# Fitting a nanobody to a DUF1499 protein

A tryptophan on a strand, followed by three aspartates and neighbored by a helix, marks our site on the target, a DUF1499 domain-containing protein from a Gemmatimonadota bacterium.

Target: MTLWSALTKGAVTTAPSSDDPDLCGRTYTIPFGDVWDAVVRLTAGGLRGWKMIRWDDDTGLVEAEVHGRMLNLTSDISVSVTLDVNAQTRVDLAARKRGRWGDLGANRRRVRRFVRELDRQLNASEDQILRTGRMGSAA

Starting nanobody: QVQLQESGGGLVQAGGSLRLSCAASGNTSLIKSMGWYRQAPGKEREFVAAILANGFTAYADSVKGRFTISRDNAKNTVYLQMNSLKPEDTAVYYCASSRLEYWGQGTQVTVSS

Predicted starting complex, target first:
């Protein structure tokens, strides 16, 4: 993420093809049900400032509000758990700051922290986290 | 269609306990996971706890260690055991399904100091 993007953009999304290693999301060899359970638990509690709004078992989607320490750094964050074309469990996030101004990189840091904590909750080994993105897919 | 009916609310002193019940009726095969929300006067409705299809549970930080969600599949009933109650737990408690597609009328919990 460039500094200019941090100052002017209030939205981030993850994708397996992202050039930003913090915005690649995760592809796990861990079963969908275990990953889904961990995502719901983590979104409901255990992360400072996160408030789960709803969970949707049918689409694998959780919606949350995330509040910063300072006023007006509130974002809406969705977490998606799906199966990819290889039947591996994919986790992606989309975060959008409320208001007109950029988030000063807050949503990128929130995505990174979520993914790191998700790995911990799953006790995921390096073998269970598939490499994605341009550098990862070249391997 | 599914109907959800909460019960077990009431008045309790701080430090006390209550057990809420949520009985599901109708086409209950449509309900895989259930949760509890609460709404205090002048505040937005907030998530409290959920129990997922495989029995996995999730809790809001404000209730962890004090509240326990459980399910009796034979009775199509979900419970919320609330221990160590505090005045800030005073709210109307709603049981709800995934996506908030179904929820009940609520049961009042009042915790006096």
């Amino acid at each position: 993420m460039t500094l200019w993007s941090a100052l002017t953009k209030g939205a981030v999304t993850t994708a397996p093809s992202s050039d930003d290693p913090d915005l690649c999301g995760r592809t796990y060899t861990i079963p969908f049900g275990d990953v889904w359970d961990a995502v719901v638990r983590l979104t409901a509690g255990g992360l400072r400032g996160w408030k789960m709004i709803r969970w949707d078992d049918d689409t694998g989607l959780v919606e949350a509000e995330v509040h910063g320490r300072m006023l007006n750094l509130t974002s809406d964050i969705s977490v998606s758990v799906t199966l990819d074309v290889n039947a591996q469990t994919r986790v992606d996030l989309a975060a959008r700051k409320r208001g007109r101004w950029g988030d000063l990189g807050a949503n990128r840091r929130r995505v990174r922290r979520f993914v790191r904590e998700l790995d911990r909750q799953l006790n995921a080994s390096e073998d269970q986290i598939l490499r994605t993105g341009r550098m990862g897919s070249a391997a | 269609q599914v109907q959800l009916q909460e019960s077990g609310g009431g008045l309790v002193q701080a430090g006390g306990s209550l057990r809420l019940s949520c009985a599901a009726s109708g086409n209950t095969s449509l309900i895989k996971s259930m949760g509890w929300y609460r709404q205090a006067p002048g505040k937005e409705r907030e998530f409290v706890a959920a129990i997922l299809a495989n029995g996995f549970t999730a809790y809001a930080d404000s209730v962890k260690g004090r509240f326990t969600i459980s399910r009796d599949n034979a009775k199509n009933t979900v419970y919320l055991q609330m221990n160590s109650l505090k005045p800030e737990d005073t709210a109307v408690y709603y049981c709800a399904s995934s996506r908030l597609e179904y929820w009940g009328q609520g049961t009042q919990v009042t915790v006096s100091s």

Numbering is sequential along each chain, without an antibody scheme. Every structure and effect on binding here is computed, not measured. Each mutant of the binder is built from, and compared with, the incumbent, the best design so far.

## Threonine in place of Ala50, arginine in place of Leu52

Problem: In CDR2, Ala50 touches target Trp55, and Leu52 touches target Asp37 and Val40. Does this mutant weaken or strengthen the predicted association?

Solution: Neither, so the starting design stays. Thr50 still meets Trp55, and Arg52 forms salt bridges with target Asp37 and Asp57. Binder Asn54 loses its hydrogen bond to Asp37, perhaps offsetting them.

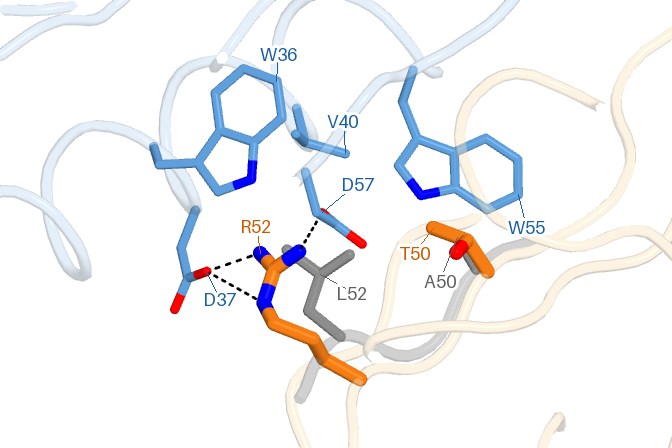
Threonine in place of Ala50 and arginine in place of Leu52 (old side chains gray, new orange), near target Asp37, Trp55 and Asp57 (blue). Here and below, any dashes link polar atoms that lie close in one sampled model; the discussion ignores those that don't recur across predictions.

## Leucine in place of Phe56, proline in place of Arg99

Problem: CDR2's Phe56 lies against target Asp37 and Arg41. CDR3's Arg99 pairs with target Asp56 and Asp58 and hydrogen-bonds to target Trp55, backbone to backbone. Do these mutations tighten or loosen the modelled complex?

Solution: They loosen it. Leu56 keeps only Asp37, and Pro99 merely touches Asp58. Proline cannot donate a backbone hydrogen bond, a plausible cost, though neither mutation is isolated.

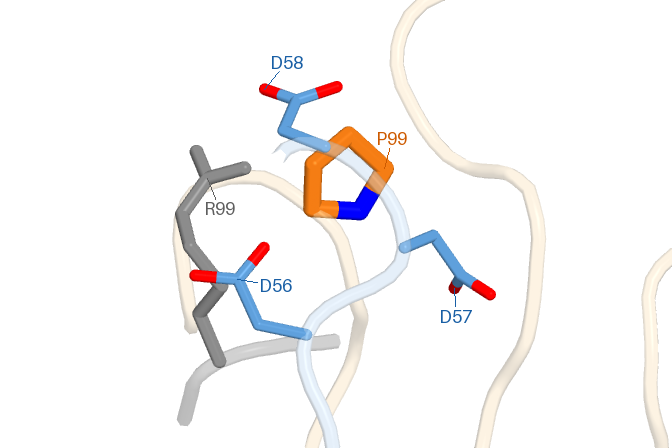
Proline in place of Arg99 near target Asp56 and Asp58, with the old binder laid onto the new pose.

## Proline in place of Ser98

Problem: CDR3's Ser98 touches target Trp55 and hydrogen-bonds to the target backbone there and at Asp57. Does proline strengthen or weaken the predicted complex?

Solution: It strengthens it, and this mutant becomes the incumbent. Pro98 rests on Trp55 without those bonds, while binder Lys64 gains one to target Gly45. Proline may stiffen the loop; the contacts alone don't explain the gain.

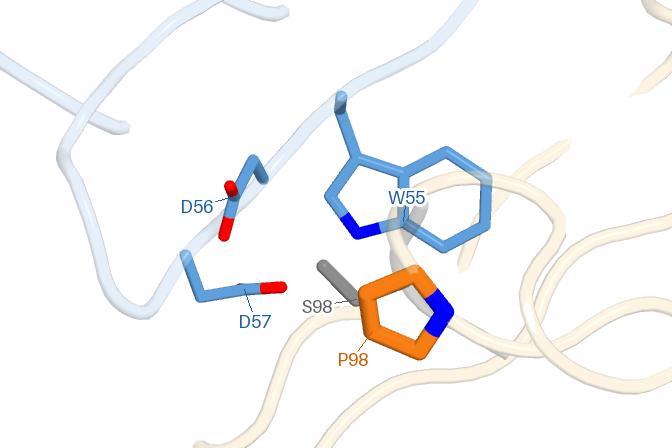
Proline in place of Ser98, near target Trp55 and Asp57.

## Asparagine in place of Arg99, tryptophan in place of Leu100

Problem: Arg99 engages target Trp55, Asp56 and Asp58, while neighboring Leu100 leans on target Arg54. Would you keep this mutant or drop it?

Solution: Drop it; predicted binding suffers badly. Asn99 retains the backbone bond but neither salt bridge, and Trp100 only grazes target Ile53. Either loss could matter.

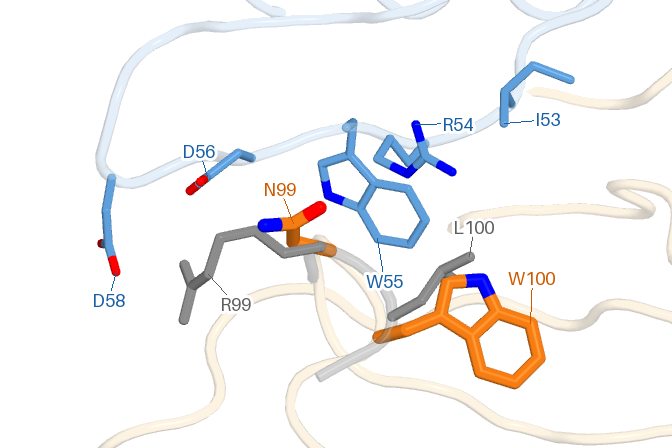
Asparagine in place of Arg99 and tryptophan in place of Leu100, near target Ile53, Arg54 and Asp56.

## Glutamate in place of Leu100

Problem: Leu100 rests against target Arg54. Does glutamate weaken or strengthen the computed association?

Solution: It weakens it, despite a new salt bridge with Arg54. That pairing may not repay the cost of stripping water from two charges and losing leucine's packing.

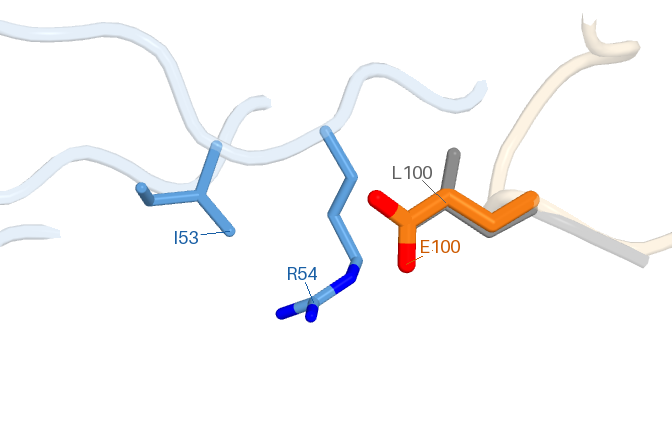
Glutamate in place of Leu100, near target Arg54.

## Serine in place of both Asn54 and Pro98

Problem: CDR2's Asn54 hydrogen-bonds to target Asp37, and Pro98 touches target Trp55. In the model, do two serines tighten or loosen the complex?

Solution: They tighten it, and both carry forward. Ser54 keeps the Asp37 bond, Ser98 regains its bonds, and binder Lys32 now touches target Asp57 and pairs with Asp58. Only Ser54 distinguishes this mutant from the start, so it earns the gain over that design.

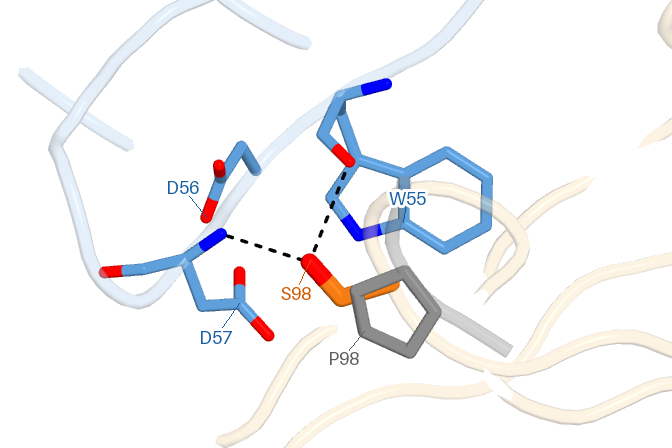
Serine in place of Pro98, near target Trp55 and Asp57.

## Tyrosine in place of Ala58

Problem: CDR2's Ala58 sits against the target helix at Val40 and Arg41. Does tyrosine strengthen or weaken the predicted complex?

Solution: It weakens it greatly. The binder can no longer be placed reliably, perhaps because the helix leaves no room for a ring.

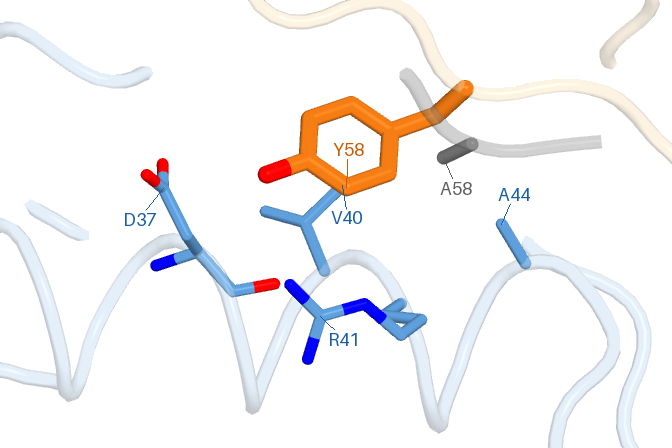
Tyrosine in place of Ala58, near target Val40 and Arg41.

## Arginine in place of Ser98

Problem: Ser98 touches target Trp55 and Asp57 and bonds to their backbone. Would you keep arginine here or drop it?

Solution: Drop it; modelled binding falls sharply. Arg98 pairs with target Asp58, but binder Arg99 loses that partner and serine's bonds vanish. The long side chain probably fits poorly.

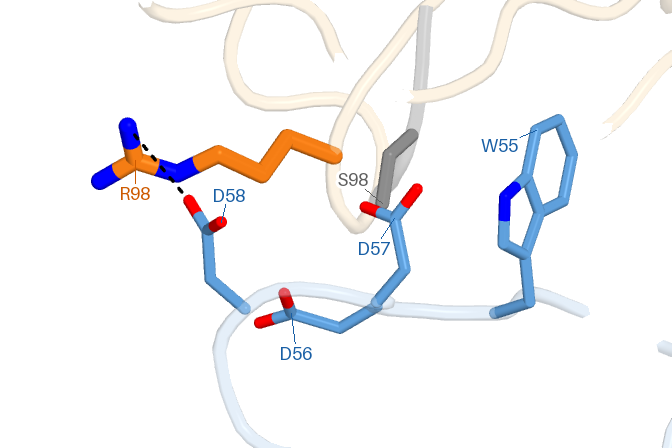
Arginine in place of Ser98, near target Trp55, Asp57 and Asp58.

## Lysine in place of Arg99

Problem: Arg99 forms salt bridges with target Asp56 and Asp58. Does lysine weaken or strengthen the predicted association?

Solution: Neither; the incumbent stays. Lys99 keeps the Asp58 bridge and the backbone bond to target Trp55, so the Asp56 bridge seems dispensable.

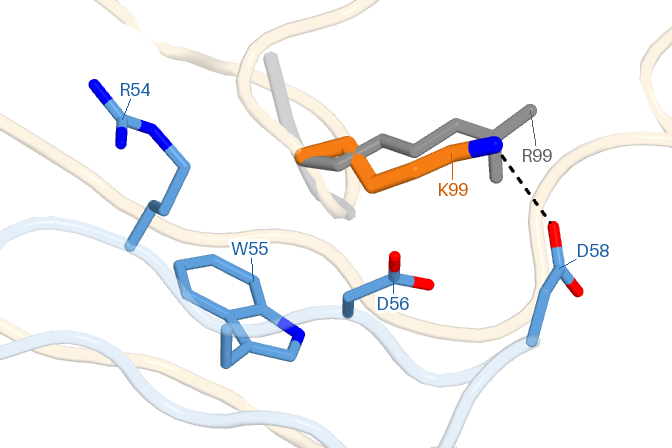
Lysine in place of Arg99, near target Asp56 and Asp58.

## Alanine in place of Phe56

Problem: Phe56 contacts target Asp37 and Arg41. Does alanine tighten or loosen the modelled complex?

Solution: It tightens it, giving a new incumbent. Ala56 touches only Asp37, and no new contact explains the gain. Perhaps a large hydrophobic ring suits this charged patch poorly.

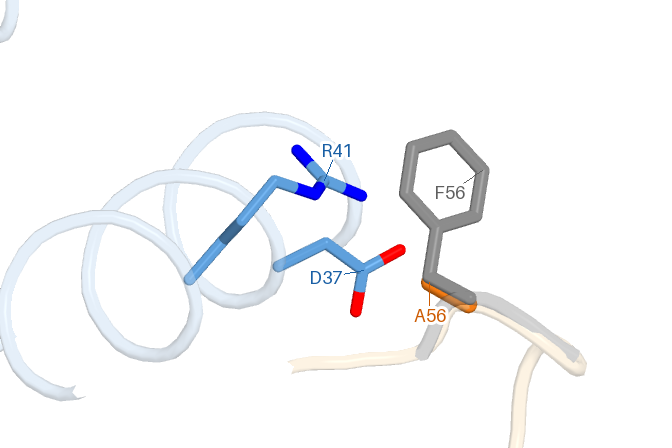
Alanine in place of Phe56, near target Asp37 and Arg41.

## Arginine in place of Leu52

Problem: Leu52 lies against target Asp37 and Val40. Does arginine, alone this time, strengthen or weaken the predicted complex?

Solution: It weakens it greatly. Arg52 pairs with Asp37 but approaches positively charged target Arg41, suggesting repulsion. In the earlier, neutral double mutant it reached target Asp57 too, so its effect apparently depends on its neighbors.

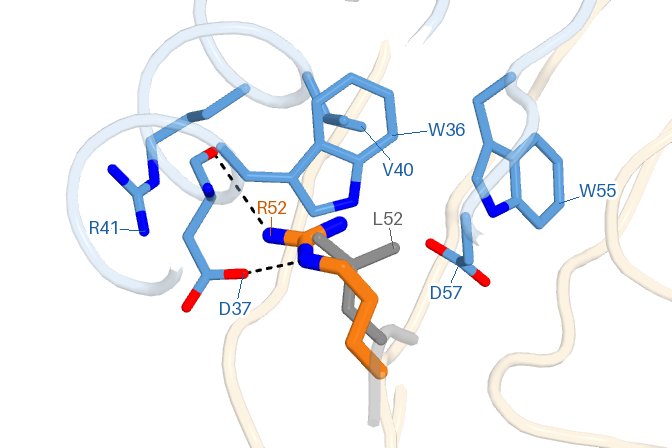
Arginine in place of Leu52, near target Asp37 and Arg41.

## Tyrosine in place of Leu52

Problem: Consider Leu52 again, beside target Asp37 and Val40. Would you keep or drop a tyrosine mutant?

Solution: Drop it; expected binding suffers severely. No trustworthy arrangement of the complex emerges, so crowding by the rigid ring is only a guess.

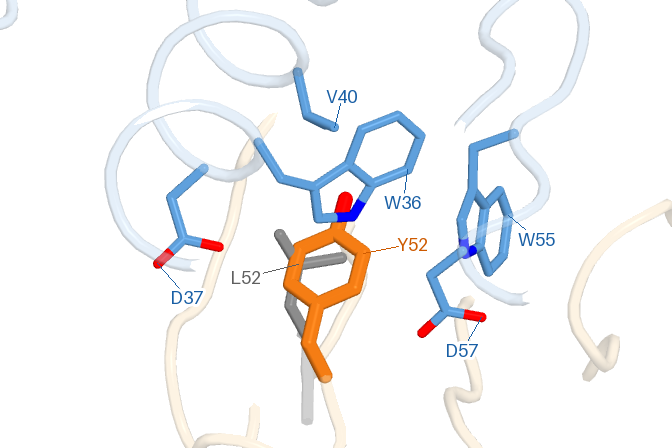
Tyrosine in place of Leu52, near target Asp37 and Val40.

## Glycine in place of Ala58, asparagine in place of Arg99

Problem: Ala58 touches target Val40 and Arg41; Arg99 engages target Trp55, Asp56 and Asp58. Does this mutant weaken or strengthen the computed association?

Solution: It weakens it. Gly58 just brushes target Ala44, binder Thr57 and Asp61 lose their hydrogen bonds to the target, and Asn99 gives up both salt bridges. A slacker grip around the helix may contribute.

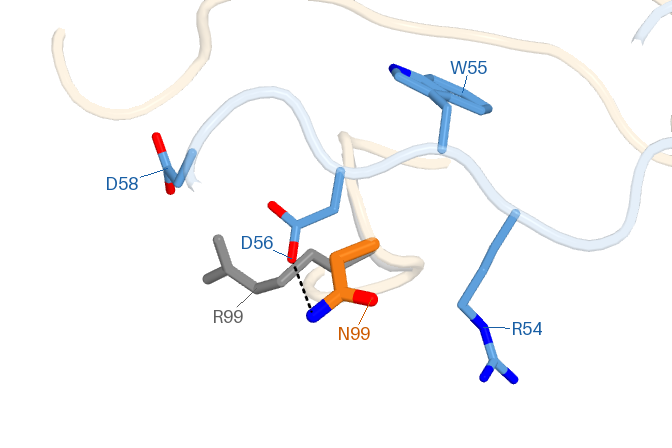
Asparagine in place of Arg99, near target Trp55, Asp56 and Asp58.

## Asparagine in place of Arg99

Problem: Now only Arg99 changes, starting from those same contacts. Does asparagine tighten or loosen the modelled complex?

Solution: Neither, and arginine stays. Asn99 hydrogen-bonds to target Asp56 and keeps the backbone bond to target Trp55, which apparently matters more than charge. This implicates Trp100 and Gly58 in their double mutants, although Trp100 appeared on a different incumbent.

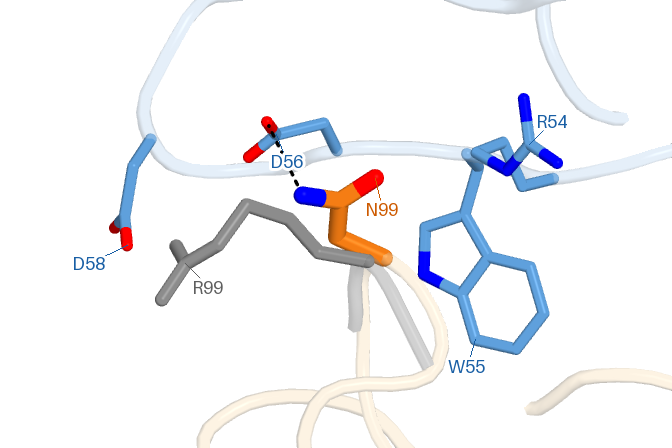
Asparagine in place of Arg99, beside target Trp55 and Asp56.

## Phenylalanine in place of Ser98

Problem: Ser98 nestles against target Trp55 and Asp57. Does phenylalanine strengthen or weaken the predicted complex?

Solution: It weakens it greatly. Phe98 abandons both for target Asp58. Since compact proline works without serine's bonds, bulk is the likelier trouble.

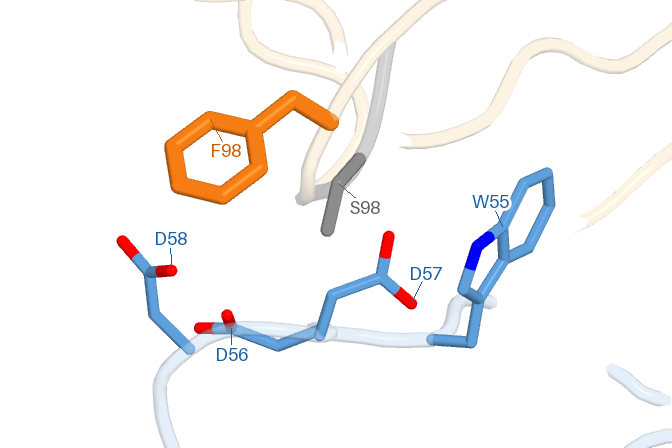
Phenylalanine in place of Ser98, near target Trp55 and Asp58.

## Tyrosine in place of Lys32, arginine in place of Ser33

Problem: In CDR1, Lys32 touches target Asp57 and pairs with Asp58, while Ser33 hydrogen-bonds to target Trp55 and Asp57. Would you keep this mutant or drop it?

Solution: Drop it; predicted binding is far poorer, and the binder's placement becomes uncertain. Arginine may crowd Trp55, but the two mutations cannot be judged separately.

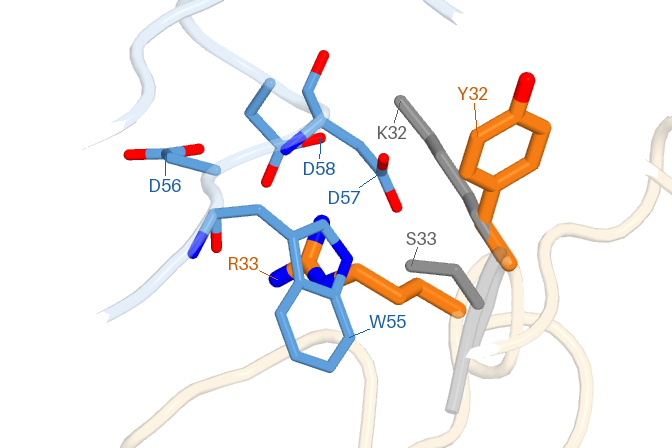
Tyrosine in place of Lys32 and arginine in place of Ser33 near target Trp55 and Asp57, with the mutant laid onto the incumbent's pose.

## Serine in place of Asn54, alanine in place of Phe56

The best design overall carries these two mutations. Its interface is confidently modelled, and its predicted binding is far better than the starting nanobody's.

Final design: QVQLQESGGGLVQAGGSLRLSCAASGNTSLIKSMGWYRQAPGKEREFVAAILASGATAYADSVKGRFTISRDNAKNTVYLQMNSLKPEDTAVYYCASSRLEYWGQGTQVTVSS

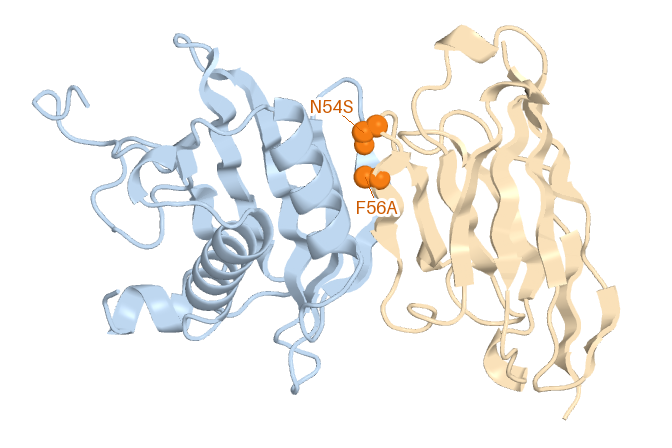
The final complex, target pale blue and binder pale orange, with binder Ser54 and Ala56 as orange spheres.

So what does this target want? The predictions favor surrounding its Trp55 with the binder's framework aromatics, Tyr37 and Phe47, and compact residues at 33, 50 and 98. Binder Lys32 complements the aspartates, and leucine at 100 suits target Arg54. Position 99 accepts arginine, lysine or asparagine, all of which preserve its backbone hydrogen bond.

Against the target helix, the predictions favor binder leucine at 52, serine at 54 and alanine at 56 and 58. They disfavor bulk at 52, 58 and 98, and salt bridges bought at the expense of a close fit.